# Side-chain substitutions at a nanobody–GhoS interface

The target is GhoS, the endoribonuclease antitoxin of a type V toxin-antitoxin system from Pseudomonadota.

Target sequence: MSRFTVRVELHNNQPDDYEELHEKMLSAGFIKTITADNSGKTYKLPDAEYNYSSDESKDEVAKKAFEIAKTVRRFPSVLVTQSAGRYWINLRNEE

Starting nanobody, numbered sequentially rather than by an antibody scheme: QVQLVESGGGLVQPGGSLRLSCVASGFTSSSYAAIRIGWFRQAPGKEREGLSLINVKSEGWWSYSDSVKGRFTISRDNAKNTVYLQMNSLKPEDTAVYYCVAYLTTEYRPTTYWGQGTQVTVSS

Folding the sequences together gives this model.
Amino acid sequence: MSRFTVRVELHNNQPDDYEELHEKMLSAGFIKTITADNSGKTYKLPDAEYNYSSDESKDEVAKKAFEIAKTVRRFPSVLVTQSAGRYWINLRNEE
Amino acid sequence: QVQLVESGGGLVQPGGSLRLSCVASGFTSSSYAAIRIGWFRQAPGKEREGLSLINVKSEGWWSYSDSVKGRFTISRDNAKNTVYLQMNSLKPEDTAVYYCVAYLTTEYRPTTYWGQGTQVTVSS
């Protein structure tokens, strides 16, 4: 199973577009939290970032995120990183 | 406990059709923000290949394999807790074990479940 960090930027958006985006992304399995492997503690990701886990390729994940974002606003920007590891400082604990 | 039970595999001639079924049970849908169910296959000596996924709690499906595009169609029947893979125009290279996979995702965590697999053999 691969871990992906996904960033989505909407352009020319309306006030509620990011709320709609987050709901649609969550329903497709893109979450706004990250869990530390050893402690099991869960933290909130920075704004505009999602955590996604699957056996899909990074190309497939990017296409999926793009198609979802496009239903909210035309011409979104999407960046997907297949993570070798992730480290963070000063994220809020969400549990 | 979560269970995925595949059926519908077997031996078929080239050009034939099969419909695979995956019956999913052992979870409460309201406990999850997202439920995605789909199909992978693995031919002998090859890596697993993702075929298709479908959302259970919302609209949307995706097809990942160009080699099966237009021939394989994913669908669901939520009343029966079942996801289908309709496979048409089967070719010898479609011979593989076909696995159902489910990604059950809360706001906080994904969890992945696999079925036992069902053999599909396409042979002249």
């Amino acid at each position: 199973m691969s871990r992906f960090t996904v960033r989505v930027e909407l352009h020319n958006n309306q006030p509620d577009d990011y709320e709609e985006l987050h709901e649609k992304m969550l329903s497709a399995g893109f979450i706004k939290t990250i869990t530390a492997d050893n402690s099991g503690k869960t933290y909130k990701l920075p704004d505009a970032e999602y955590n996604y886990s699957s056996d899909e390729s990074k190309d497939e994940v990017a296409k999926k995120a793009f198609e979802i974002a496009k239903t909210v606003r035309r011409f979104p920007s999407v960046l997907v990183t297949q993570s070798a590891g992730r480290y963070w400082i000063n994220l809020r604990n969400e549990e | 406990q979560v269970q995925l039970v595949e059926s519908g595999g077997g031996l078929v001639q080239p050009g034939g059709s099969l419909r695979l079924s995956c019956v999913a049970s052992g979870f409460t849908s309201s406990s999850y923000a997202a439920i995605r169910i789909g199909w992978f296959r693995q031919a002998p000596g090859k890596e697993r290949e993702g075929l298709s996924l479908i959302n259970v709690k919302s609209e949307g499906w995706w097809s990942y394999s160009d080699s099966v595009k237009g021939r394989f169609t994913i669908s669901r029947d939520n009343a029966k807790n079942t996801v289908y893979l309709q496979m048409n125009s089967l070719k010898p290279e479609d011979t593989a074990v076909y696995y159902c996979v489910a990604y059950l995702t809360t706001e906080y965590r994904p969890t992945t479940y696999w079925g036992q697999g069902t053999q599909v053999t396409v042979s002249s």

All structures and binding effects described here are computed, and none has been measured.

## CDR3 and CDR1

The binder mutation p.Thr106Met is predicted to hurt binding severely relative to the starting design, which remains the baseline. Thr106, in CDR3, only grazes target Leu26 and Ile31, yet the methionine variant cannot be placed reliably on GhoS. Such light contacts do not explain the loss, although a short, branched side chain may help shape the loop.

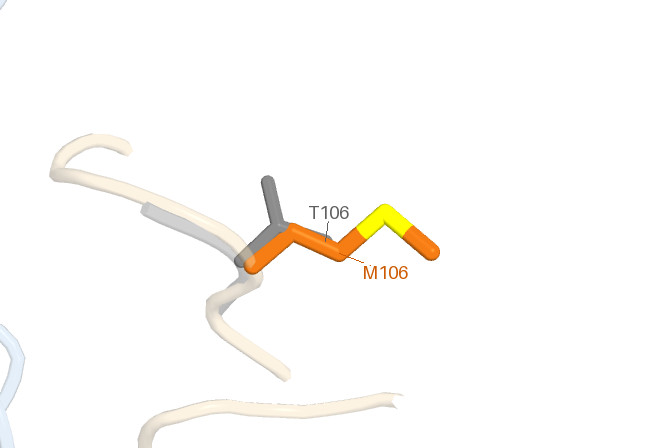
The p.Thr106Met variant is laid onto the baseline pose, with the old side chain gray and the new orange; target residues, elsewhere blue, are too distant to be drawn. Dashes in these pictures mark polar contacts in a single prediction; the text counts only contacts that most of the models share.

A variant combining p.Arg36Ser in CDR1 with p.Thr105Ser in CDR3 is computed to bind far more weakly than the baseline. Binder Arg36 packs against and hydrogen-bonds to target Tyr52 and forms a salt bridge with target Glu56, while binder Thr105 rests on target Gly29. The double variant has no dependable binding orientation. Serine probably cannot reach the arginine's partners, but this comparison does not separate the mutations.

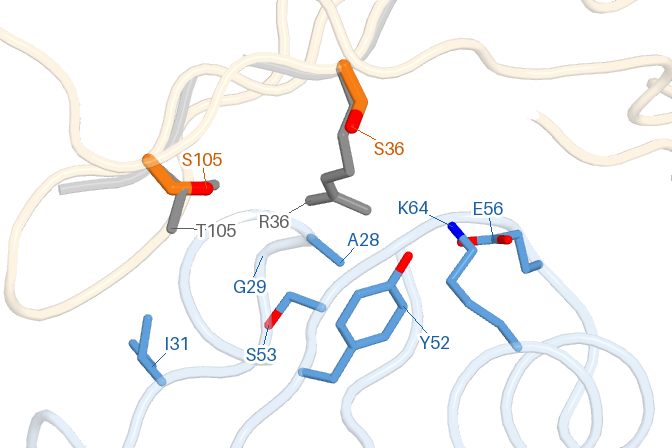
The p.Arg36Ser and p.Thr105Ser variant is laid onto the baseline pose near target Gly29, Tyr52 and Glu56.

When the CDR3 variant p.Thr112Asp is assessed, it is predicted to bind more strongly, and it becomes the baseline. Aspartate keeps the packing against target Met1 but brings a negative charge near target Asp55. Binder Leu53 gains contact with target Glu56, while binder Tyr108 loses its backbone hydrogen bond to target Thr33 and binder Arg109 its salt bridge to target Glu95. These mixed changes do not readily explain the gain.

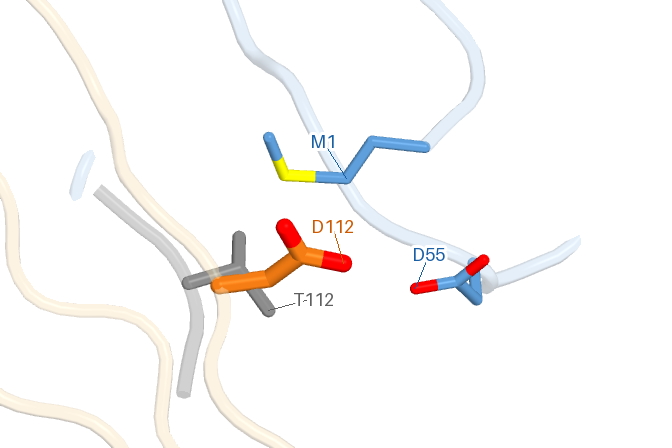
The p.Thr112Asp mutation is shown with target Met1 and Asp55.

## CDR2 and the CDR3 contacts around target Thr42

In CDR2, p.Ser58Leu seems to help modelled binding and is carried forward alongside Asp112. Serine scarcely reaches target Ser27, whereas leucine packs against this helical residue, plausibly burying more surface. Other binder residues also engage: Asn55 hydrogen-bonds to the backbone of target Ser27, Trp61 meets target Ile68, and Ser63 hydrogen-bonds to target Glu56. Binder Arg36, however, gives up its salt bridge to that glutamate.

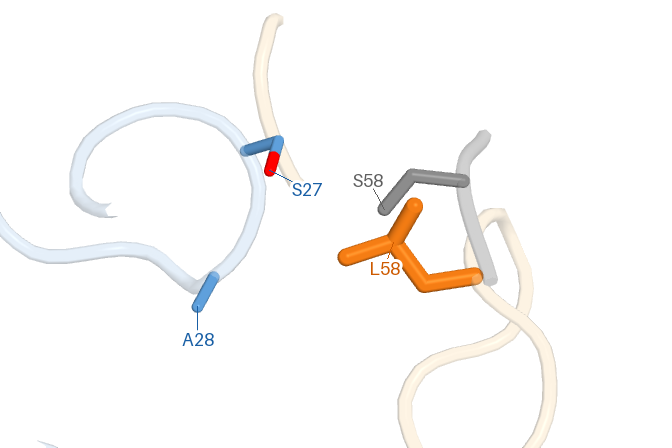
The p.Ser58Leu mutation is shown with target Ser27 and Ala28.

Binding is next computed for p.Thr105Ser with p.Arg109His, which together neither help nor hurt appreciably and are not retained. Without the threonine methyl group, binder residue 105 no longer rests on target Gly29. Binder Arg109 hydrogen-bonds to target Thr42 and the Gly40 backbone; histidine bonds to target Thr35, Thr42 and Glu95. This polar patch may accept alternative partners, although opposing effects of the two mutations could also cancel.

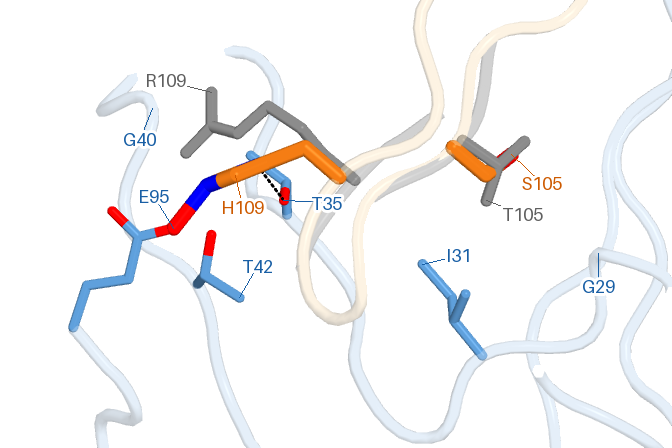
The p.Thr105Ser and p.Arg109His mutations appear with target Gly29, Thr35, Gly40, Thr42 and Glu95.

## Target Tyr52 to Glu56 and the Ser27 helix

With p.Arg36Thr, the predicted interaction is greatly undermined. In the current baseline, binder Arg36 packs against target Tyr52 and hydrogen-bonds both to it and to the backbone of target Ser53. Threonine makes no lasting contact, presumably because it is too short to reach this strand. The bond between binder Ser63 and target Glu56 also disappears, and arginine is kept.

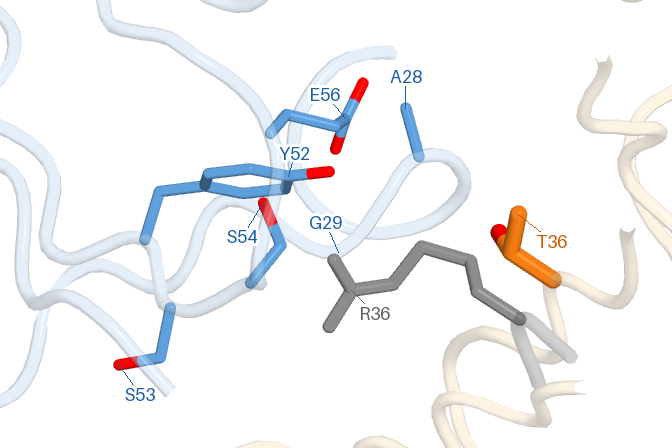
The p.Arg36Thr mutation is shown with target Tyr52, Ser53 and Glu56.

The p.Tyr103Arg mutation in CDR3 appears to hurt predicted binding badly. Binder Tyr103 lies against target Met1 and Ser54 and hydrogen-bonds to the side chain and backbone of target Asp55. Arginine keeps the Met1 contact but bonds to the backbone of target Ser53 instead, and the salt bridge from binder framework Arg48 to target Asp55 is lost. Adding a positive charge near an acidic residue thus does not guarantee a new ion pair.

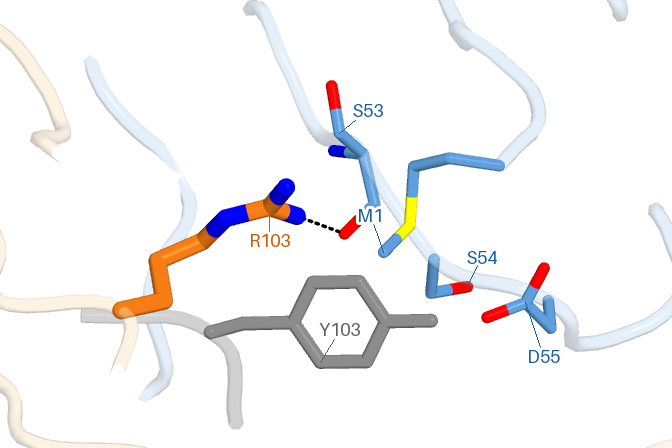
The p.Tyr103Arg mutation is shown with target Met1, Ser53, Ser54 and Asp55.

On evaluation, the CDR2 variant p.Asn55Lys is expected to bind far more weakly than the baseline. Binder Asn55 hydrogen-bonds to the backbone of target Ser27, and with lysine no trustworthy complex emerges. Lysine can also donate hydrogen bonds, but its length and charge probably fit poorly where a compact, neutral amide sits against the helix.

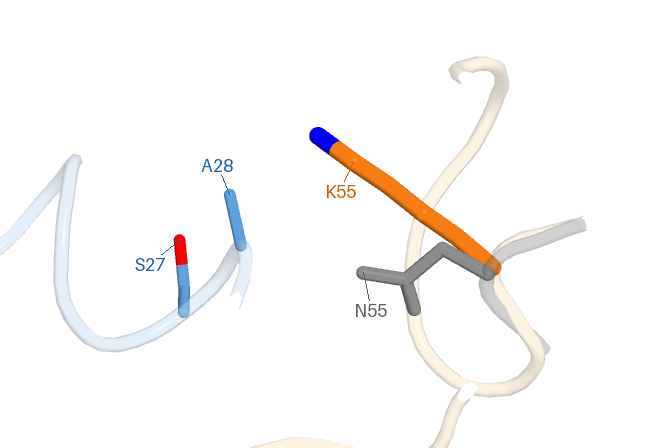
The p.Asn55Lys variant is laid onto the baseline pose beside target Ser27 and Ala28.

For p.Arg36Lys, computed binding to GhoS falls far below that of the baseline. Lysine preserves the positive charge and the packing against target Tyr52, but makes neither the hydrogen bond to that residue nor the one to the target Ser53 backbone. Together with the threonine variant, this suggests that the site needs arginine's reach and its flat guanidinium group, which can donate hydrogen bonds in several directions.

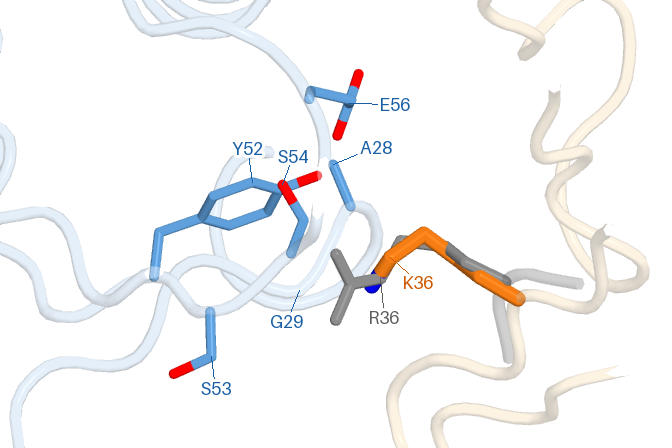
The p.Arg36Lys mutation is shown with target Tyr52, Ser53 and Glu56.

The pairing of p.Leu58Phe with p.Arg109Tyr seems highly damaging to modelled binding. Phenylalanine still meets target Ser27 and also reaches target Ile68, but binder Trp61 loses its own contact with Ile68, and binder Asn55 its hydrogen bond to the helix. Binder Tyr109 merely brushes target Ile31, abandoning the arginine's bonds to target Gly40 and Thr42. Crowding in CDR2, lost polar contacts in CDR3, or both could be responsible.

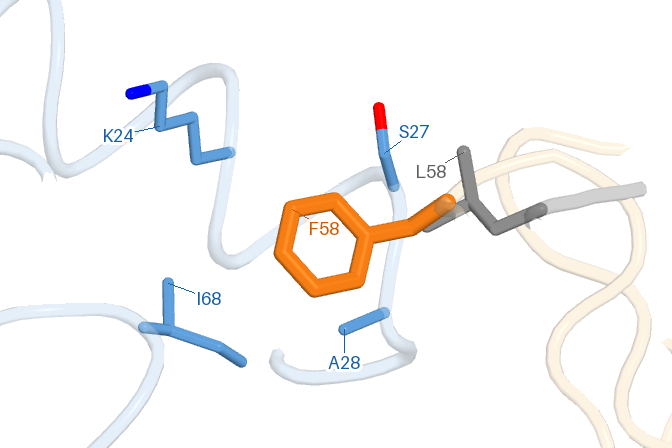
The p.Leu58Phe mutation is shown with target Lys24, Ser27, Ala28 and Ile68.

Binding is modelled for p.Tyr103Met, which weakens it. Methionine retains contact with target Met1, but it neither packs against target Ser54 nor replaces the tyrosine's hydrogen bonds to target Asp55. Binder Arg48 again loses its salt bridge. A flexible, nonpolar side chain apparently supplies only part of what the tyrosine ring provides, and the baseline is unchanged.

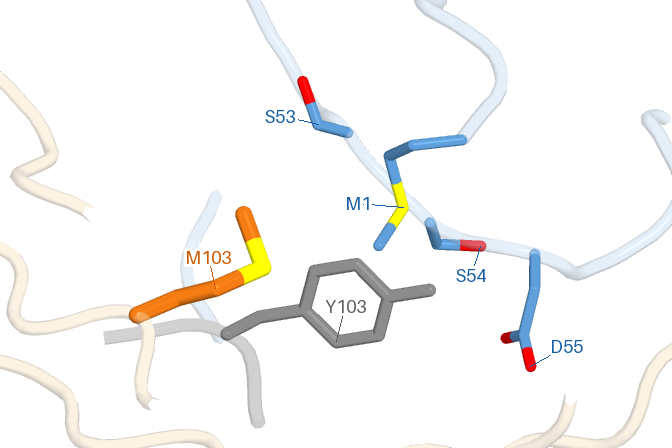
The p.Tyr103Met mutation is shown with target Met1, Ser53, Ser54 and Asp55.

## CDR1 and CDR2 along target Leu26 to Gly29

Owing to p.Ala34Tyr in CDR1, the predicted interaction is severely weakened. Binder Ala34 lightly touches the target from Leu26 to Gly29, where the helix gives way to a loop. The tyrosine variant yields no reliable arrangement of the two proteins. A lightly contacting alanine need not border an empty pocket, and here its small size may be what allows a close approach.

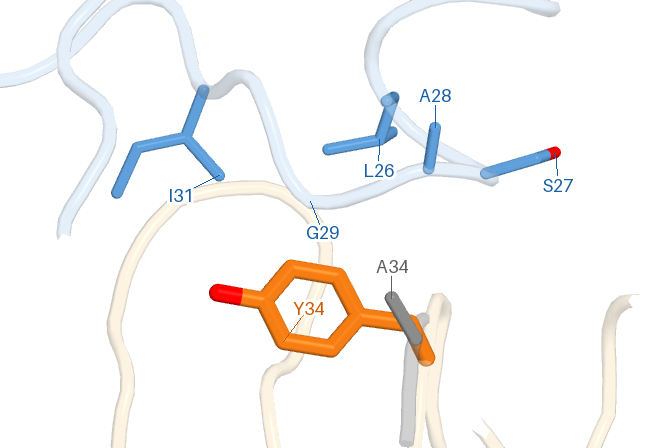
The p.Ala34Tyr mutation is shown with target Leu26, Ser27, Ala28, Gly29 and Ile31.

The p.Asn55Arg mutation is predicted to hurt binding greatly. As with lysine, replacing the binder asparagine that bonds to the target Ser27 backbone leaves the complex without a well-defined geometry. The agreement between these variants supports the inference that a long, positive side chain is unsuitable here, although it does not distinguish size from charge.

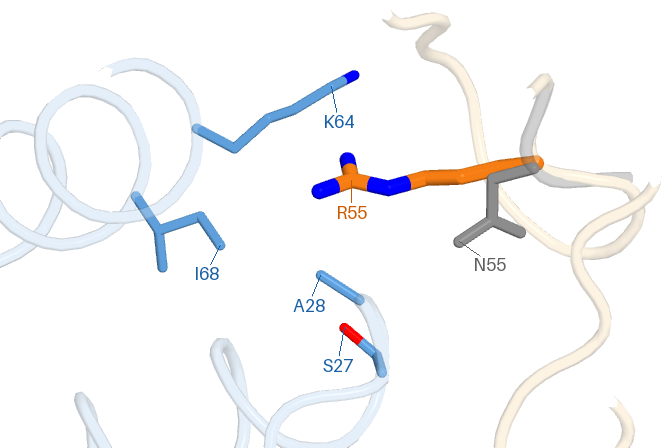
The p.Asn55Arg variant is laid onto the baseline pose near target Ser27, Ala28, Lys64 and Ile68.

## The patches around target Met1 and Ser27

A variant carrying p.Tyr103Asn and p.Asp112Ser is computed to bind more weakly than the baseline. Binder Asn103 makes no persistent contact in place of the tyrosine's packing and hydrogen bonds, and binder Ser112 only skims target Met1, against which aspartate packs. The salt bridge from binder Arg48 to target Asp55 is lost too. Shortening both side chains probably leaves this patch poorly covered, but their separate contributions are unknown.

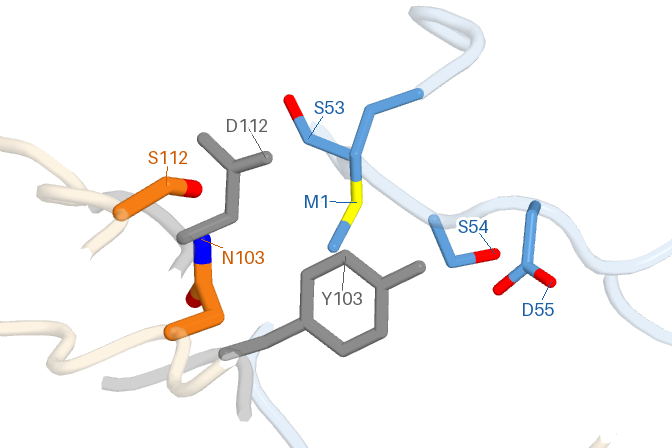
The p.Tyr103Asn and p.Asp112Ser mutations appear with target Met1, Ser53, Ser54 and Asp55.

Assessed against GhoS, the p.Leu58Trp variant is expected to bind much less strongly than the baseline. Tryptophan packs against target Ser27 as leucine does, and contacts even appear elsewhere, including one between binder Phe40 and target Asp55. The contacts therefore do not account for the decline. The bulky indole may simply be harder to accommodate beside the helix, and leucine stays.

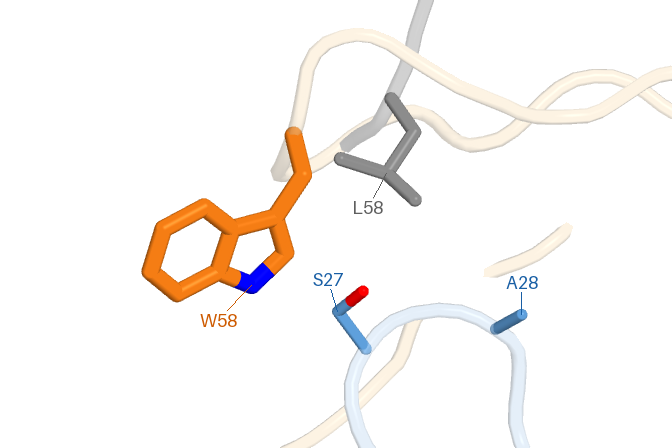
The p.Leu58Trp mutation is shown with target Ser27 and Ala28.

Taken together, p.Tyr103Gly and p.Glu107Lys seem to hurt predicted binding. Despite the charge reversal, binder residue 107 keeps its packing against target Leu26 and its backbone hydrogen bond to target Thr33. Glycine at binder position 103 loses the tyrosine's contacts with target Met1, Ser54 and Asp55, and binder Arg48 once more loses its salt bridge. This points to glycine as the likelier cause, though neither mutation is tested alone.

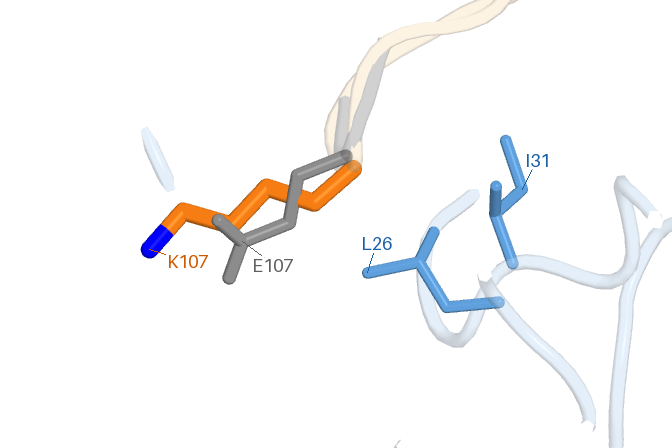
The p.Glu107Lys mutation is shown with target Leu26 and Ile31.

Binding is computed for p.Tyr103His with p.Asp112Thr, which together strengthen it and are carried forward. Histidine stays against target Ser54 but gives up the tyrosine's contacts with target Met1 and Asp55, while the restored binder Thr112 packs against Met1. Binder Arg48 keeps its salt bridge and now also meets target Met1, and binder Pro110 gains contact with target Ile31, although binder Leu58 leaves target Ser27. The smaller ring may give Arg48 room while preserving local packing, but neither mutation can be credited alone.

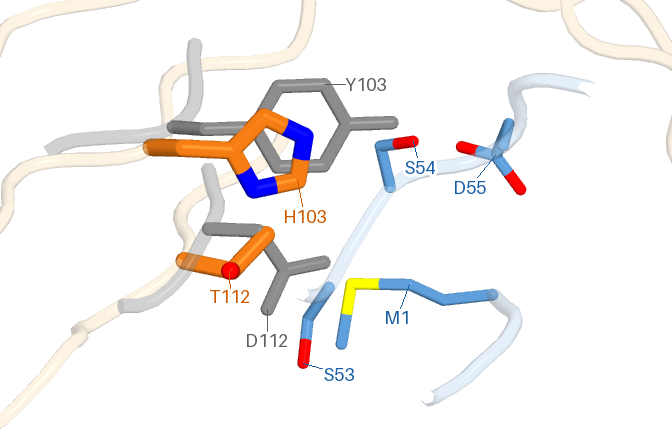
The p.Tyr103His and p.Asp112Thr mutations appear with target Met1, Ser53, Ser54 and Asp55.

## The interface as a whole

This last variant is the best of the series. Because position 112 returns to threonine, it differs from the starting nanobody only by p.Ser58Leu and p.Tyr103His. It is predicted to bind far better than the start, with moderate confidence in the modelled interface.

Final sequence: QVQLVESGGGLVQPGGSLRLSCVASGFTSSSYAAIRIGWFRQAPGKEREGLSLINVKLEGWWSYSDSVKGRFTISRDNAKNTVYLQMNSLKPEDTAVYYCVAHLTTEYRPTTYWGQGTQVTVSS

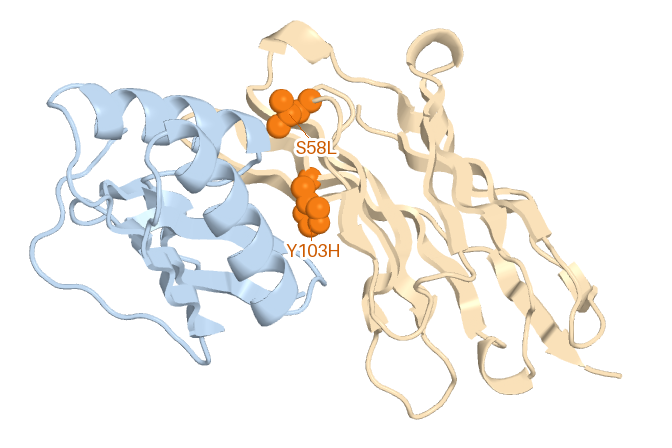
The final complex shows the target in pale blue and the binder in pale orange, with side chains that differ from the start as orange spheres.

Along the target segment from Tyr52 to Glu56, the predictions favor arginine at binder position 36, bonded to target Tyr52 and the Ser53 backbone, and a salt bridge from binder Arg48 to target Asp55. At binder position 103 they favor a polar aromatic ring against target Ser54, with histidine best when paired with Thr112. Every weaker variant altered at 103 loses both that packing and the salt bridge. At binder position 112, threonine and aspartate both cover target Met1, and aspartate does better in the starting background.

Beside the target's Ser27 helix, the predictions favor closely matched sizes in the binder: a small alanine at 34, a neutral asparagine at 55 and a medium-sized, nonpolar leucine at 58. In CDR3 they support keeping Thr106 and, less certainly, a residue at 109 that hydrogen-bonds to target Thr42. The binder substitutions they disfavor are large aromatics at 34 or 58, long cations at 55, lysine or short side chains at 36, methionine at 106, and side chains without a ring at 103.